# A nanobody against an Asp23/Gls24 family protein

The target is an Asp23/Gls24 family envelope stress response protein from Intrasporangiaceae.

Target sequence: MFPSAGSDSADTLVVREWVLVGQLREVVVGIAGVTPTQIVVGLDANQCVSARVHITATYGAVLADAAGTVRDAVGATLVDLLGSDALPEDGVPVDVVIDDITP

Starting nanobody, numbered sequentially along the chain: EVQLQESGGGLVQAGGSLRLSCAASGSTFSKKLVGWYRQAPGKQREVVAVITSRGRPIYVDSVKGRFTISRDNAKNTVYLQMNSLKPEDTAVYYCNVGDLLLDDDGEWGKGTLVTVSS

Predicted structure:
């Protein structure tokens, strides 16, 4: 739902999305051989935070477990942004989807 | 109940500096996201900078390198140091305290006017 003009809650919602997705994208861009294509952060039915990260990766990065590196980095960043008390015992579920592999 | 008071606004010439303060009473900033927002006449309110509960500052591109957000949890205060000010920085500046996960608007200050003359 996009906020309407004149709503005070609209500014706060935009900032929360900008903080979460923007910071995650910056982290993923810093990983060699990986380019983020889409990042989605959401709440599941139990109000638990989760993330899905779509990337393109070089063949070498795939062999070096780029998906695992992305998953760990995104998870750690979410802990930093949200605080460990707000997160589930098993950590934040982060799914990494490799949309394309390049040479 | 949290009450927020901004201070430090005023009139300054381009190239000058101002330091804004946002002091909270009745409650603490700890574990909260705090941000500075601004609204120029006839424009939508926009985010300027936020600082997370763990102290991570995040800036919009138009102020990176010129503005610095910081927090002093012992004084329950957040600051915005504004350097190299430009006429387009002219606006009413508001602070807001909230939470990244909660679906509420948080608490807003009353605003402090910053006017940058050419």
């Amino acid at each position: 739902m996009f906020p309407s003009a004149g709503s005070d809650s609209a500014d706060t919602l935009v900032v929360r999305e900008w903080v979460l997705v923007g910071q995650l994208r910056e982290v993923v861009v810093g990983i060699a051989g990986v380019t983020p294509t889409q990042i989605v952060v959401g709440l599941d039915a139990n109000q638990c935070v989760s993330a899905r990260v779509h990337i393109t990766a070089t063949y070498g990065a795939v062999l070096a477990d780029a998906a695992g590196t992305v998953r760990d980095a995104v998870g750690a960043t979410l802990v930093d942004l949200l605080g460990s008390d707000a997160l589930p015992e098993d950590g934040v579920p982060v799914d990494v989807v490799i949309d394309d592999i390049t040479p | 109940e949290v009450q927020l008071q901004e201070s430090g606004g005023g009139l300054v010439q381009a190239g000058g500096s101002l330091r804004l303060s946002c002091a909270a009473s009745g409650s603490t900033f700890s574990k909260k996201l705090v941000g500075w927002y601004r609204q120029a006449p006839g424009k939508q309110r926009e985010v300027v900078a936020v600082i997370t509960s763990r102290g991570r500052p995040i800036y919009v591109d138009s102020v990176k390198g010129r503005f610095t957000i910081s927090r002093d949890n012992a004084k329950n205060t957040v600051y915005l140091q504004m350097n190299s000010l430009k006429p387009e920085d002219t606006a009413v500046y508001y602070c807001n305290v909230g939470d990244l996960l909660l679906d509420d608007d948080g608490e807003w200050g009353k605003g402090t006017l910053v006017t940058v003359s050419s």

All structures are predicted, and every effect on binding is a model's judgment of the interface, not a measurement.

## CDR3 and CDR2 around the target's helices

The first mutant swaps Tyr59→Arg, Asp99→Tyr and Leu100→Gly in the binder. Tyr59 and Asp99 only graze target Trp18 and Arg16, respectively, while Leu100 lies against target Arg16, Val19, Leu20, Leu81 and Leu82. The modelled interaction gets weaker, and the starting design remains the incumbent. No reliable pose emerges. Stripping the side chain from a largely hydrophobic patch is a plausible cause, though the swaps cannot be separated.

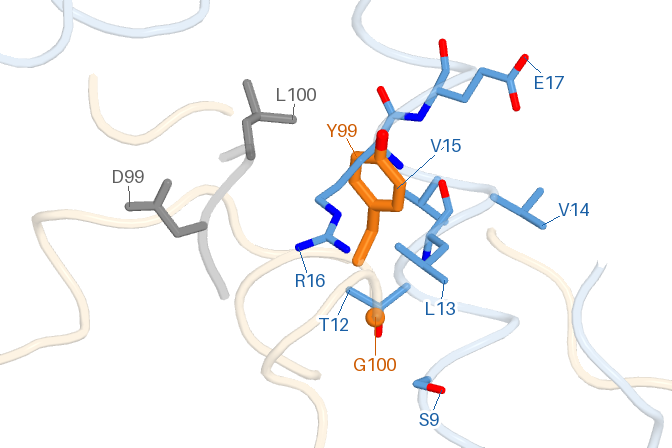
Leu100→Gly and Asp99→Tyr are laid onto the earlier pose near target Val15 and Arg16, with old side chains gray, new ones orange and target residues blue. Dashes in these pictures mark polar contacts in a single prediction; the description keeps to bonds found in a majority of the models.

Asp99→Ser alone replaces the aspartate that brushes target Arg16. The modelled interaction is about level, so the incumbent stays. The mutant's pose is uncertain, which leaves no contacts to interpret.

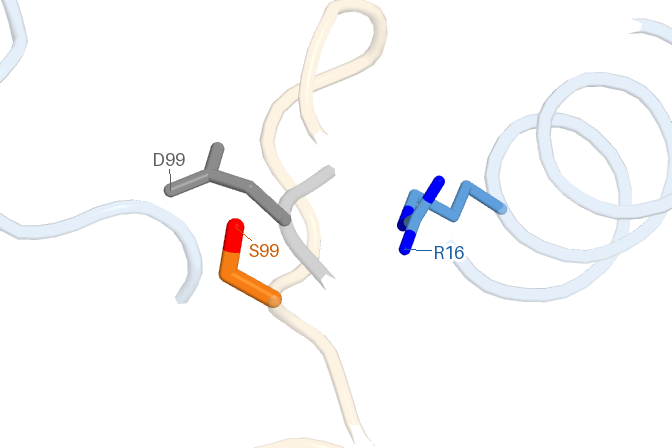
Asp99→Ser is shown beside target Arg16.

Arg54→Asn, Leu100→Val and Asp104→Asn come together. Arg54 rests on target Asp80 and Gly83, Leu100 covers its hydrophobic patch, and Asp104 skims target Thr12 and Arg16. The modelled interaction hardly changes, and nothing is kept. In a shifted pose, neither asparagine makes a lasting contact and Val100 reaches only target Arg16. Binder Thr52 gains target Leu81, but the contacts do not explain why the losses cost so little.

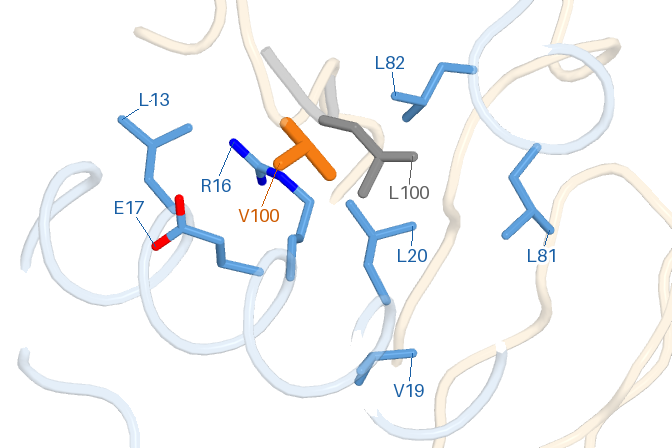
Leu100→Val is shown with target Arg16, Val19, Leu20, Leu81 and Leu82.

Ile58→Met changes a CDR2 residue lying on target Trp18, Val19 and Gln23. The modelled interaction gets stronger, making this mutant the incumbent. Met58 keeps those partners and adds target Gly22, probably because a longer, unbranched side chain can settle where glycine leaves room on the helix. The salt bridge to target Asp80 passes from binder Arg56 to Arg54, and binder Leu33 now meets target Val19.

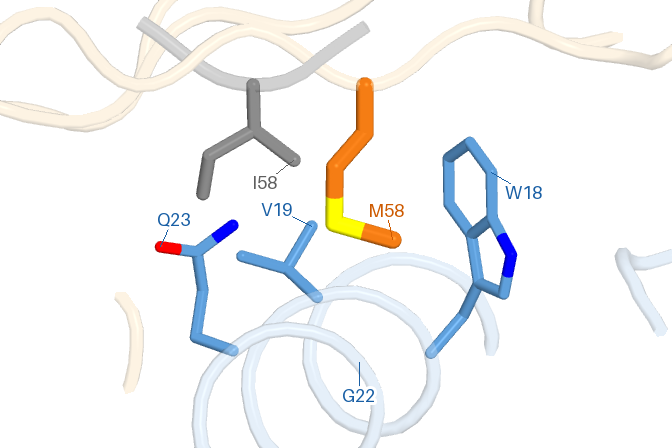
Ile58→Met is shown against target Trp18, Val19, Gly22 and Gln23.

Leu102→Met alters a residue whose backbone hydrogen-bonds to target Arg16. With the modelled interaction essentially unchanged, the incumbent holds. Methionine makes the same bond, as expected of a main-chain contact.

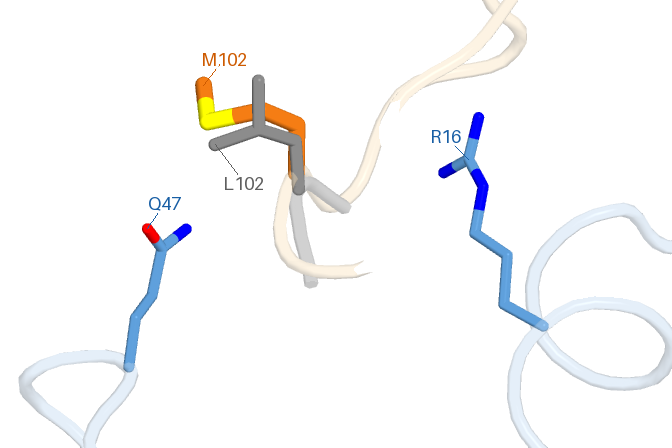
Leu102→Met is shown near target Arg16 and Gln47.

The next mutant combines Ser53→Thr, Asp99→Gly, Leu100→Phe and Asp104→Ala. Ser53 grazes target Leu81, both aspartates sit loosely by target Arg16, and Leu100 spans the patch from target Val19 to Leu82. The modelled interaction weakens, and the swaps are dropped. The pose moves: Thr53 hydrogen-bonds to target Gln23, but Phe100 only brushes target Arg16 and Val19, and binder Arg54 loses its salt bridge. A rigid ring may fit the patch poorly, although no swap is isolated.

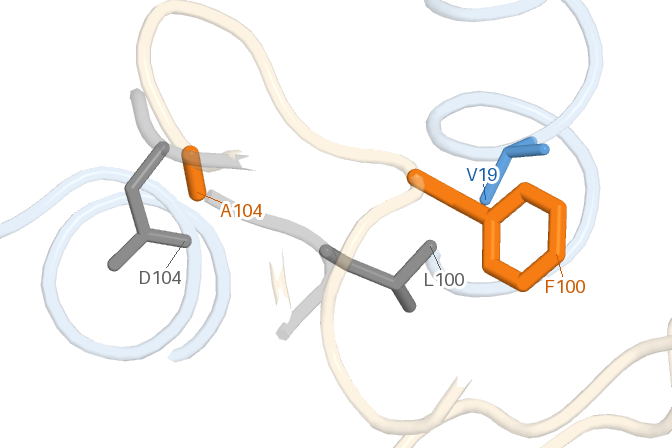
Leu100→Phe and Asp104→Ala are shown with target Val19, the old binder laid onto the new pose.

Asp104→Thr replaces a residue in faint contact with target Thr12 and Arg16. The modelled interaction stays much the same, as does the incumbent. Thr104 forms a backbone hydrogen bond to target Thr12, but the side chain here seems to matter little.

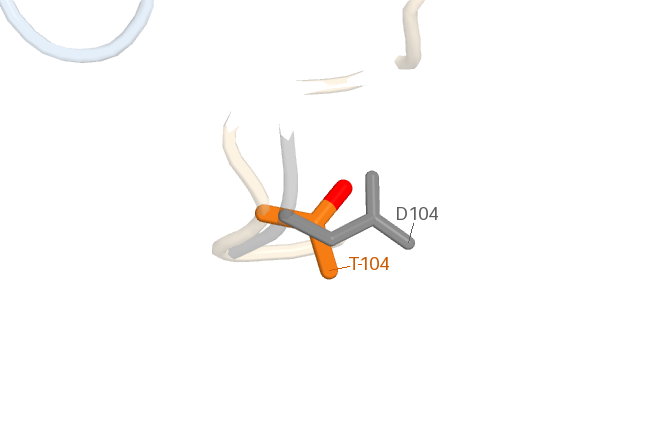
Asp104→Thr is shown with no target residue close enough to draw.

Thr52→Phe enlarges a residue nestled against target Gln23 and Leu81. The modelled interaction becomes far weaker, and the swap is discarded. The model finds no dependable pose, suggesting that this space cannot hold an aromatic ring.

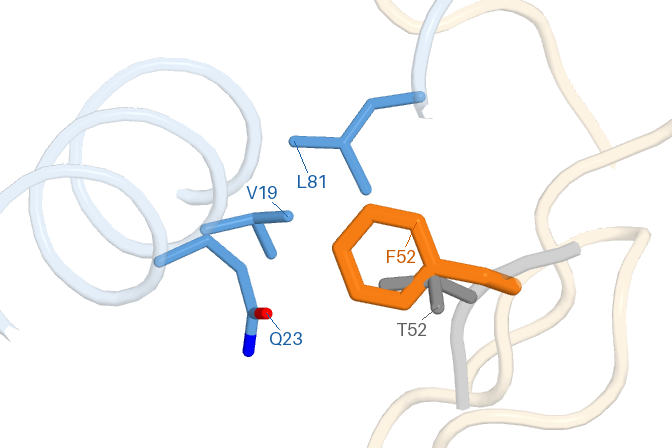
Thr52→Phe is shown among target Val19, Gln23 and Leu81.

## CDR3 along the target's N-terminal helix

Gly98→Leu, Asp104→Arg and Asp105→Gln are tried together. Gly98 has no stable contact, Asp104 grazes target Thr12 and Arg16, and Asp105 hydrogen-bonds to target Thr12. The modelled interaction strengthens, and all three enter the incumbent. In a shifted pose, Leu98 lies on target Thr12, Val15 and Arg16, Gln105 rests on Thr12, and Arg104 holds no partner. Binder Leu100 gains a backbone bond to target Arg16 but leaves Leu20 and Leu81. Added packing or reduced negative charge near an acidic target could each contribute.

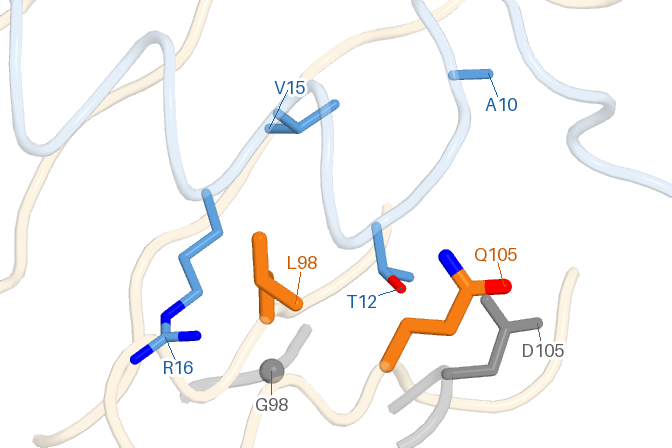
Asp105→Gln and Gly98→Leu are shown with target Ala10, Thr12, Val15 and Arg16.

Another mutant carries Val50→Leu, Leu100→Arg and Asp103→Glu. Val50 touches target Trp18, Leu100 contacts target Arg16 and Val19, and Asp103 lies against target Thr12, Leu13 and Arg16. The modelled interaction is much weaker, so the incumbent stands. No trustworthy pose remains. An arginine facing target Arg16 and hydrophobic surface is one suspect, and crowding at Trp18 is another.

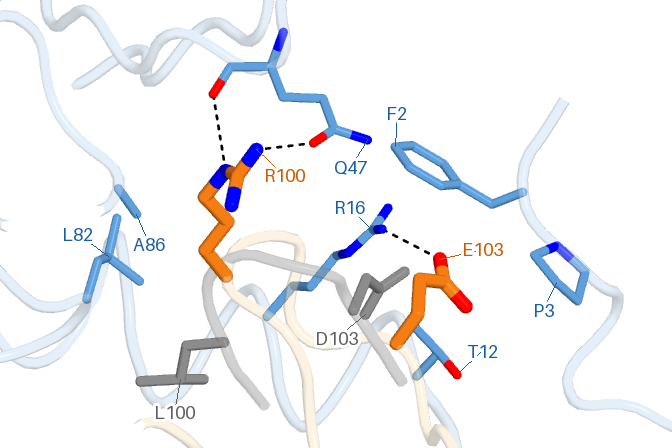
Leu100→Arg and Asp103→Glu are shown near target Thr12, Arg16, Gln47 and Leu82.

Asp103→Ala trims the aspartate lying on target Thr12, Leu13 and Arg16, whose original salt bridge to Arg16 is already gone. A stronger modelled interaction makes this the incumbent. Ala103 touches only Arg16, while binder Leu100 regains target Leu81 and binder Leu101 picks up target Gln47. Removing an unpaired carboxylate probably spares the cost of shedding its water and lets the loop settle.

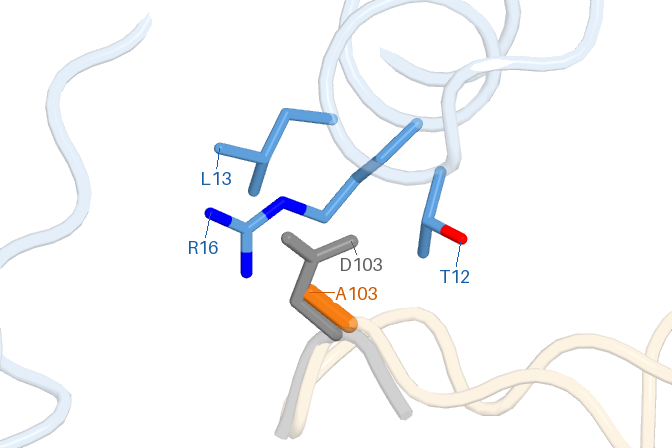
Asp103→Ala is shown beside target Thr12, Leu13 and Arg16.

## CDR2 and CDR3 near target Gln23 and Asp80

Pro57→Thr changes a residue that just reaches target Gln23. There is no real change in the modelled interaction, and the swap is set aside. Threonine's contact is equally faint, consistent with a peripheral position.

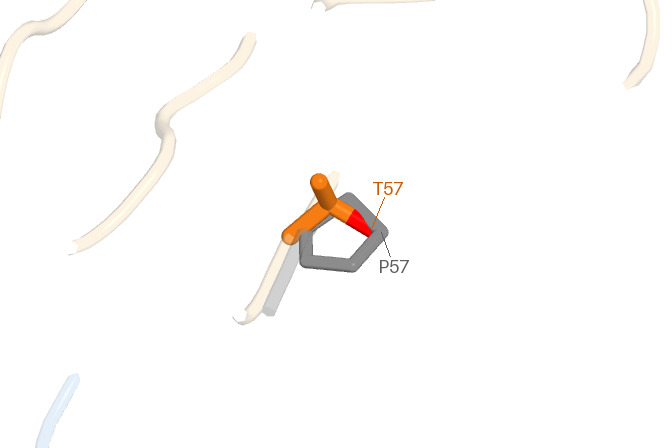
Pro57→Thr is shown with no target residue within drawing range.

Met58→Asn, Tyr59→Val, Leu100→Gln and Ala103→Asn follow. Met58 covers target Trp18, Val19, Gly22 and Gln23, Tyr59 skims Trp18, Leu100 lies on target Arg16, Val19 and Leu81, and Ala103 touches Arg16. The modelled interaction weakens sharply, and none is retained. Asn58 hydrogen-bonds to target Gln23 but loses Gly22, Gln100 trades its packing partners for target Leu82, and Asn103 moves to target Leu13. Polar amides likely make poor substitutes on these greasy surfaces, though the cost cannot be apportioned.

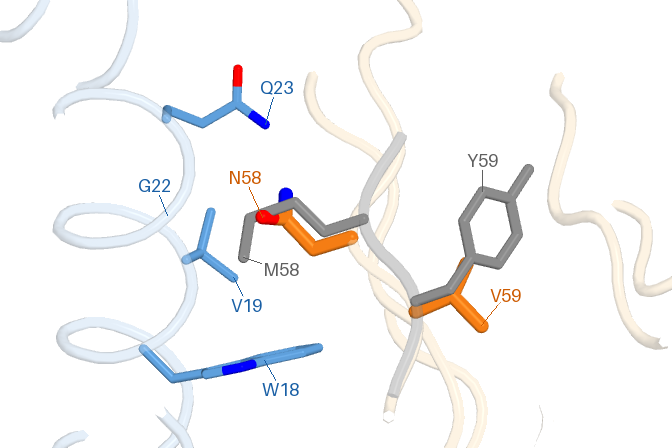
Met58→Asn and Tyr59→Val are shown with target Trp18, Val19, Gly22 and Gln23.

Arg54→Ser replaces the arginine salt-bridged to target Asp80. The modelled interaction holds steady, leaving the incumbent in place. Serine hydrogen-bonds to the same aspartate, so a positive charge appears unnecessary here.

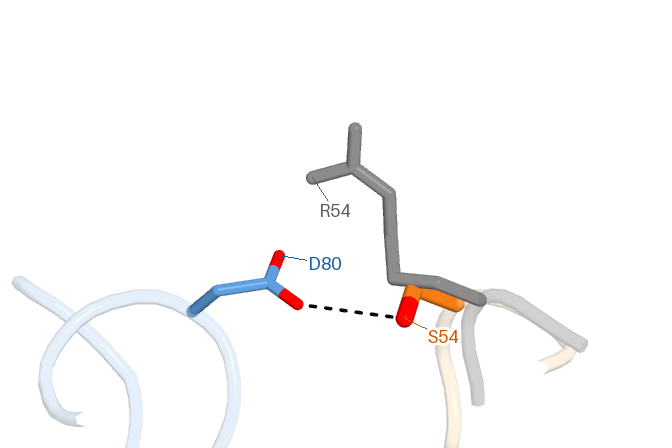
Arg54→Ser is shown with target Asp80.

## CDR1 and its neighbours around target Val19

Leu33→Ile, Thr52→Leu, Leu98→Tyr and Leu100→Met are combined. Leu33 touches target Val19, Thr52 target Gln23 and Leu81, Leu98 target Val15, and Leu100 target Arg16, Val19 and Leu81. The modelled interaction gets far weaker, and the incumbent is kept. Ile33, Tyr98 and Met100 all reach more of the target, but the pose shifts and Leu52 leaves target Leu81. Binder Val47, Met58 and Leu101 also lose partners. Extra bulk may displace the binder, in line with phenylalanine at position 52.

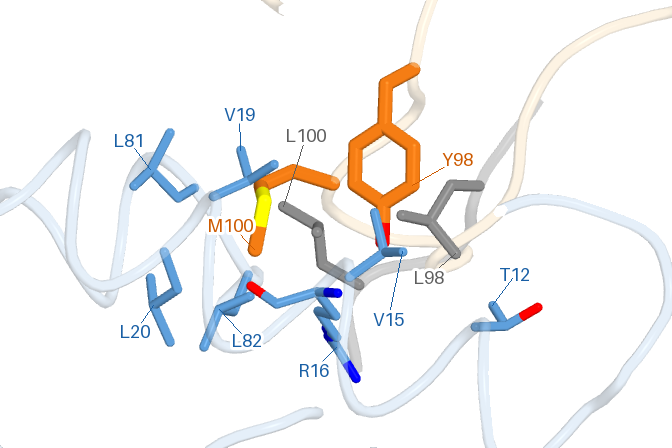
Leu100→Met and Leu98→Tyr are shown with target Val15, Arg16, Val19, Leu81 and Leu82.

Leu33→Val shortens the side chain touching target Val19. The modelled interaction is comparable, so the swap is not adopted. Val33 has no persistent contact, while binder Gln105 gains hydrogen bonds to target Ala10 and Thr12. The Val19 contact from position 33 seems dispensable.

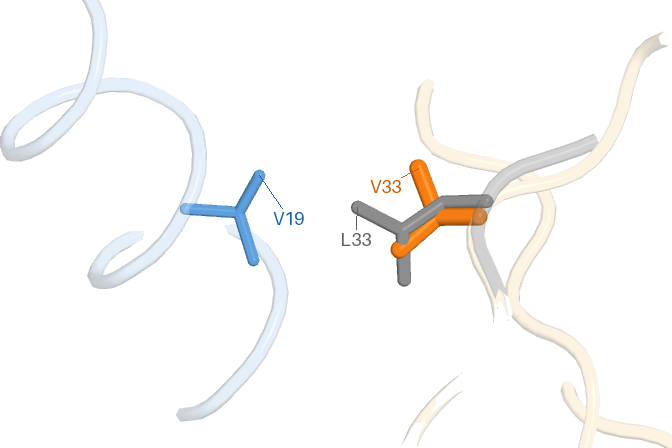
Leu33→Val is shown near target Val19.

Leu33→Val returns with Leu100→Ala and Leu101→Met. Leu33 touches target Val19, Leu100 lies on target Arg16, Val19 and Leu81, and Leu101 meets target Leu43, Gln47 and Ala86, its backbone bonded to Arg16. The modelled interaction is greatly weakened, and the mutant is dropped. Its pose is unresolved. Since Val33 alone is neutral, suspicion falls on the CDR3 pair, perhaps on alanine leaving the hydrophobic patch uncovered.

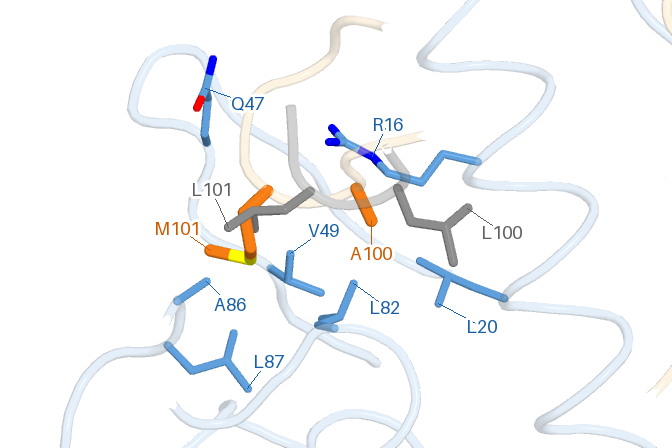
Leu100→Ala and Leu101→Met are shown with target Arg16, Leu20, Gln47, Leu82 and Ala86.

Leu33→His, Arg54→Ser, Pro57→Thr and Leu101→His make up the next mutant. The old residues contact target Val19, Asp80, Gln23 (faintly) and the surface around Gln47, respectively. The modelled interaction gets stronger, and this becomes the incumbent. His33 rests on target Leu81 and hydrogen-bonds to its backbone. His101 bonds to the backbone of target Gln47 while keeping its own backbone bond to target Arg16. Ser54 bonds to target Asp80, and Thr57's backbone to target Gln23. Those two swaps are each neutral alone, so the histidines, which can both pack and hydrogen-bond, are the likelier contributors, though neither is tested singly.

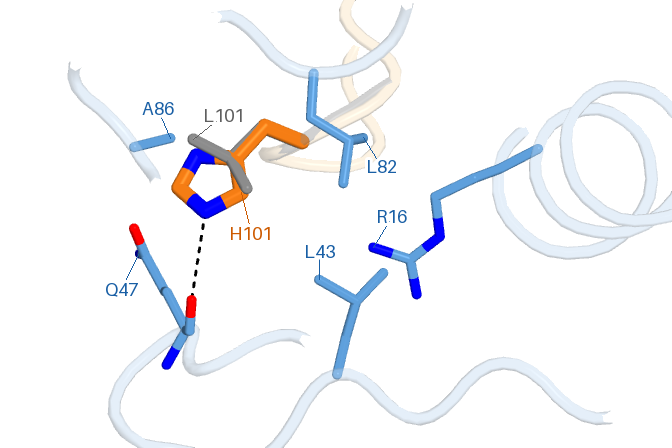
Leu101→His is shown with target Arg16, Leu43, Gln47, Leu82 and Ala86.

## The whole interface

This last incumbent is the best design, with a confidently predicted interface and a far stronger modelled interaction than the start. It carries Leu33→His, Arg54→Ser, Pro57→Thr, Ile58→Met, Gly98→Leu, Leu101→His, Asp103→Ala, Asp104→Arg and Asp105→Gln.

Final sequence: EVQLQESGGGLVQAGGSLRLSCAASGSTFSKKHVGWYRQAPGKQREVVAVITSSGRTMYVDSVKGRFTISRDNAKNTVYLQMNSLKPEDTAVYYCNVLDLHLARQGEWGKGTLVTVSS

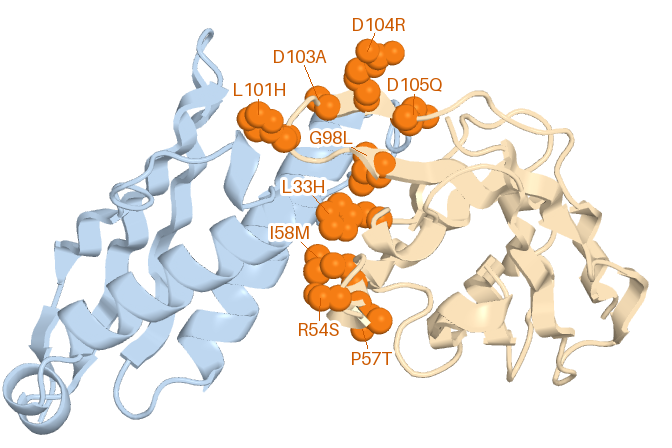
The final complex is shown with the target pale blue, the binder pale orange and the side chains that differ from the start as orange spheres.

The predictions favor hydrophobic cover for target Val15, Trp18 and Val19, supplied by binder Val47, Val50, Val60 and especially Met58, which also reaches target Gly22. They favor leucine at binder position 100, against target Arg16, Val19 and Leu81. Every replacement there comes with other swaps, and only the valine mutant holds level.

Around this core, the model prefers a compact Thr52, a small, uncharged Ala103, and hydrogen bonds from His33 and His101 to the target's backbone. Target Asp80 accepts serine or arginine at binder position 54 and pairs with binder Arg56, while Gln105 bonds to target Thr12. Binder positions 57, 102 and 104 tolerate the single swaps tried.

The predictions argue against bulk at position 52, an unpaired acid at 103 and, less directly, polar residues at 58 or polar, tiny or aromatic ones at 100. Extra contacts are not enough when they come at the expense of the surrounding fit.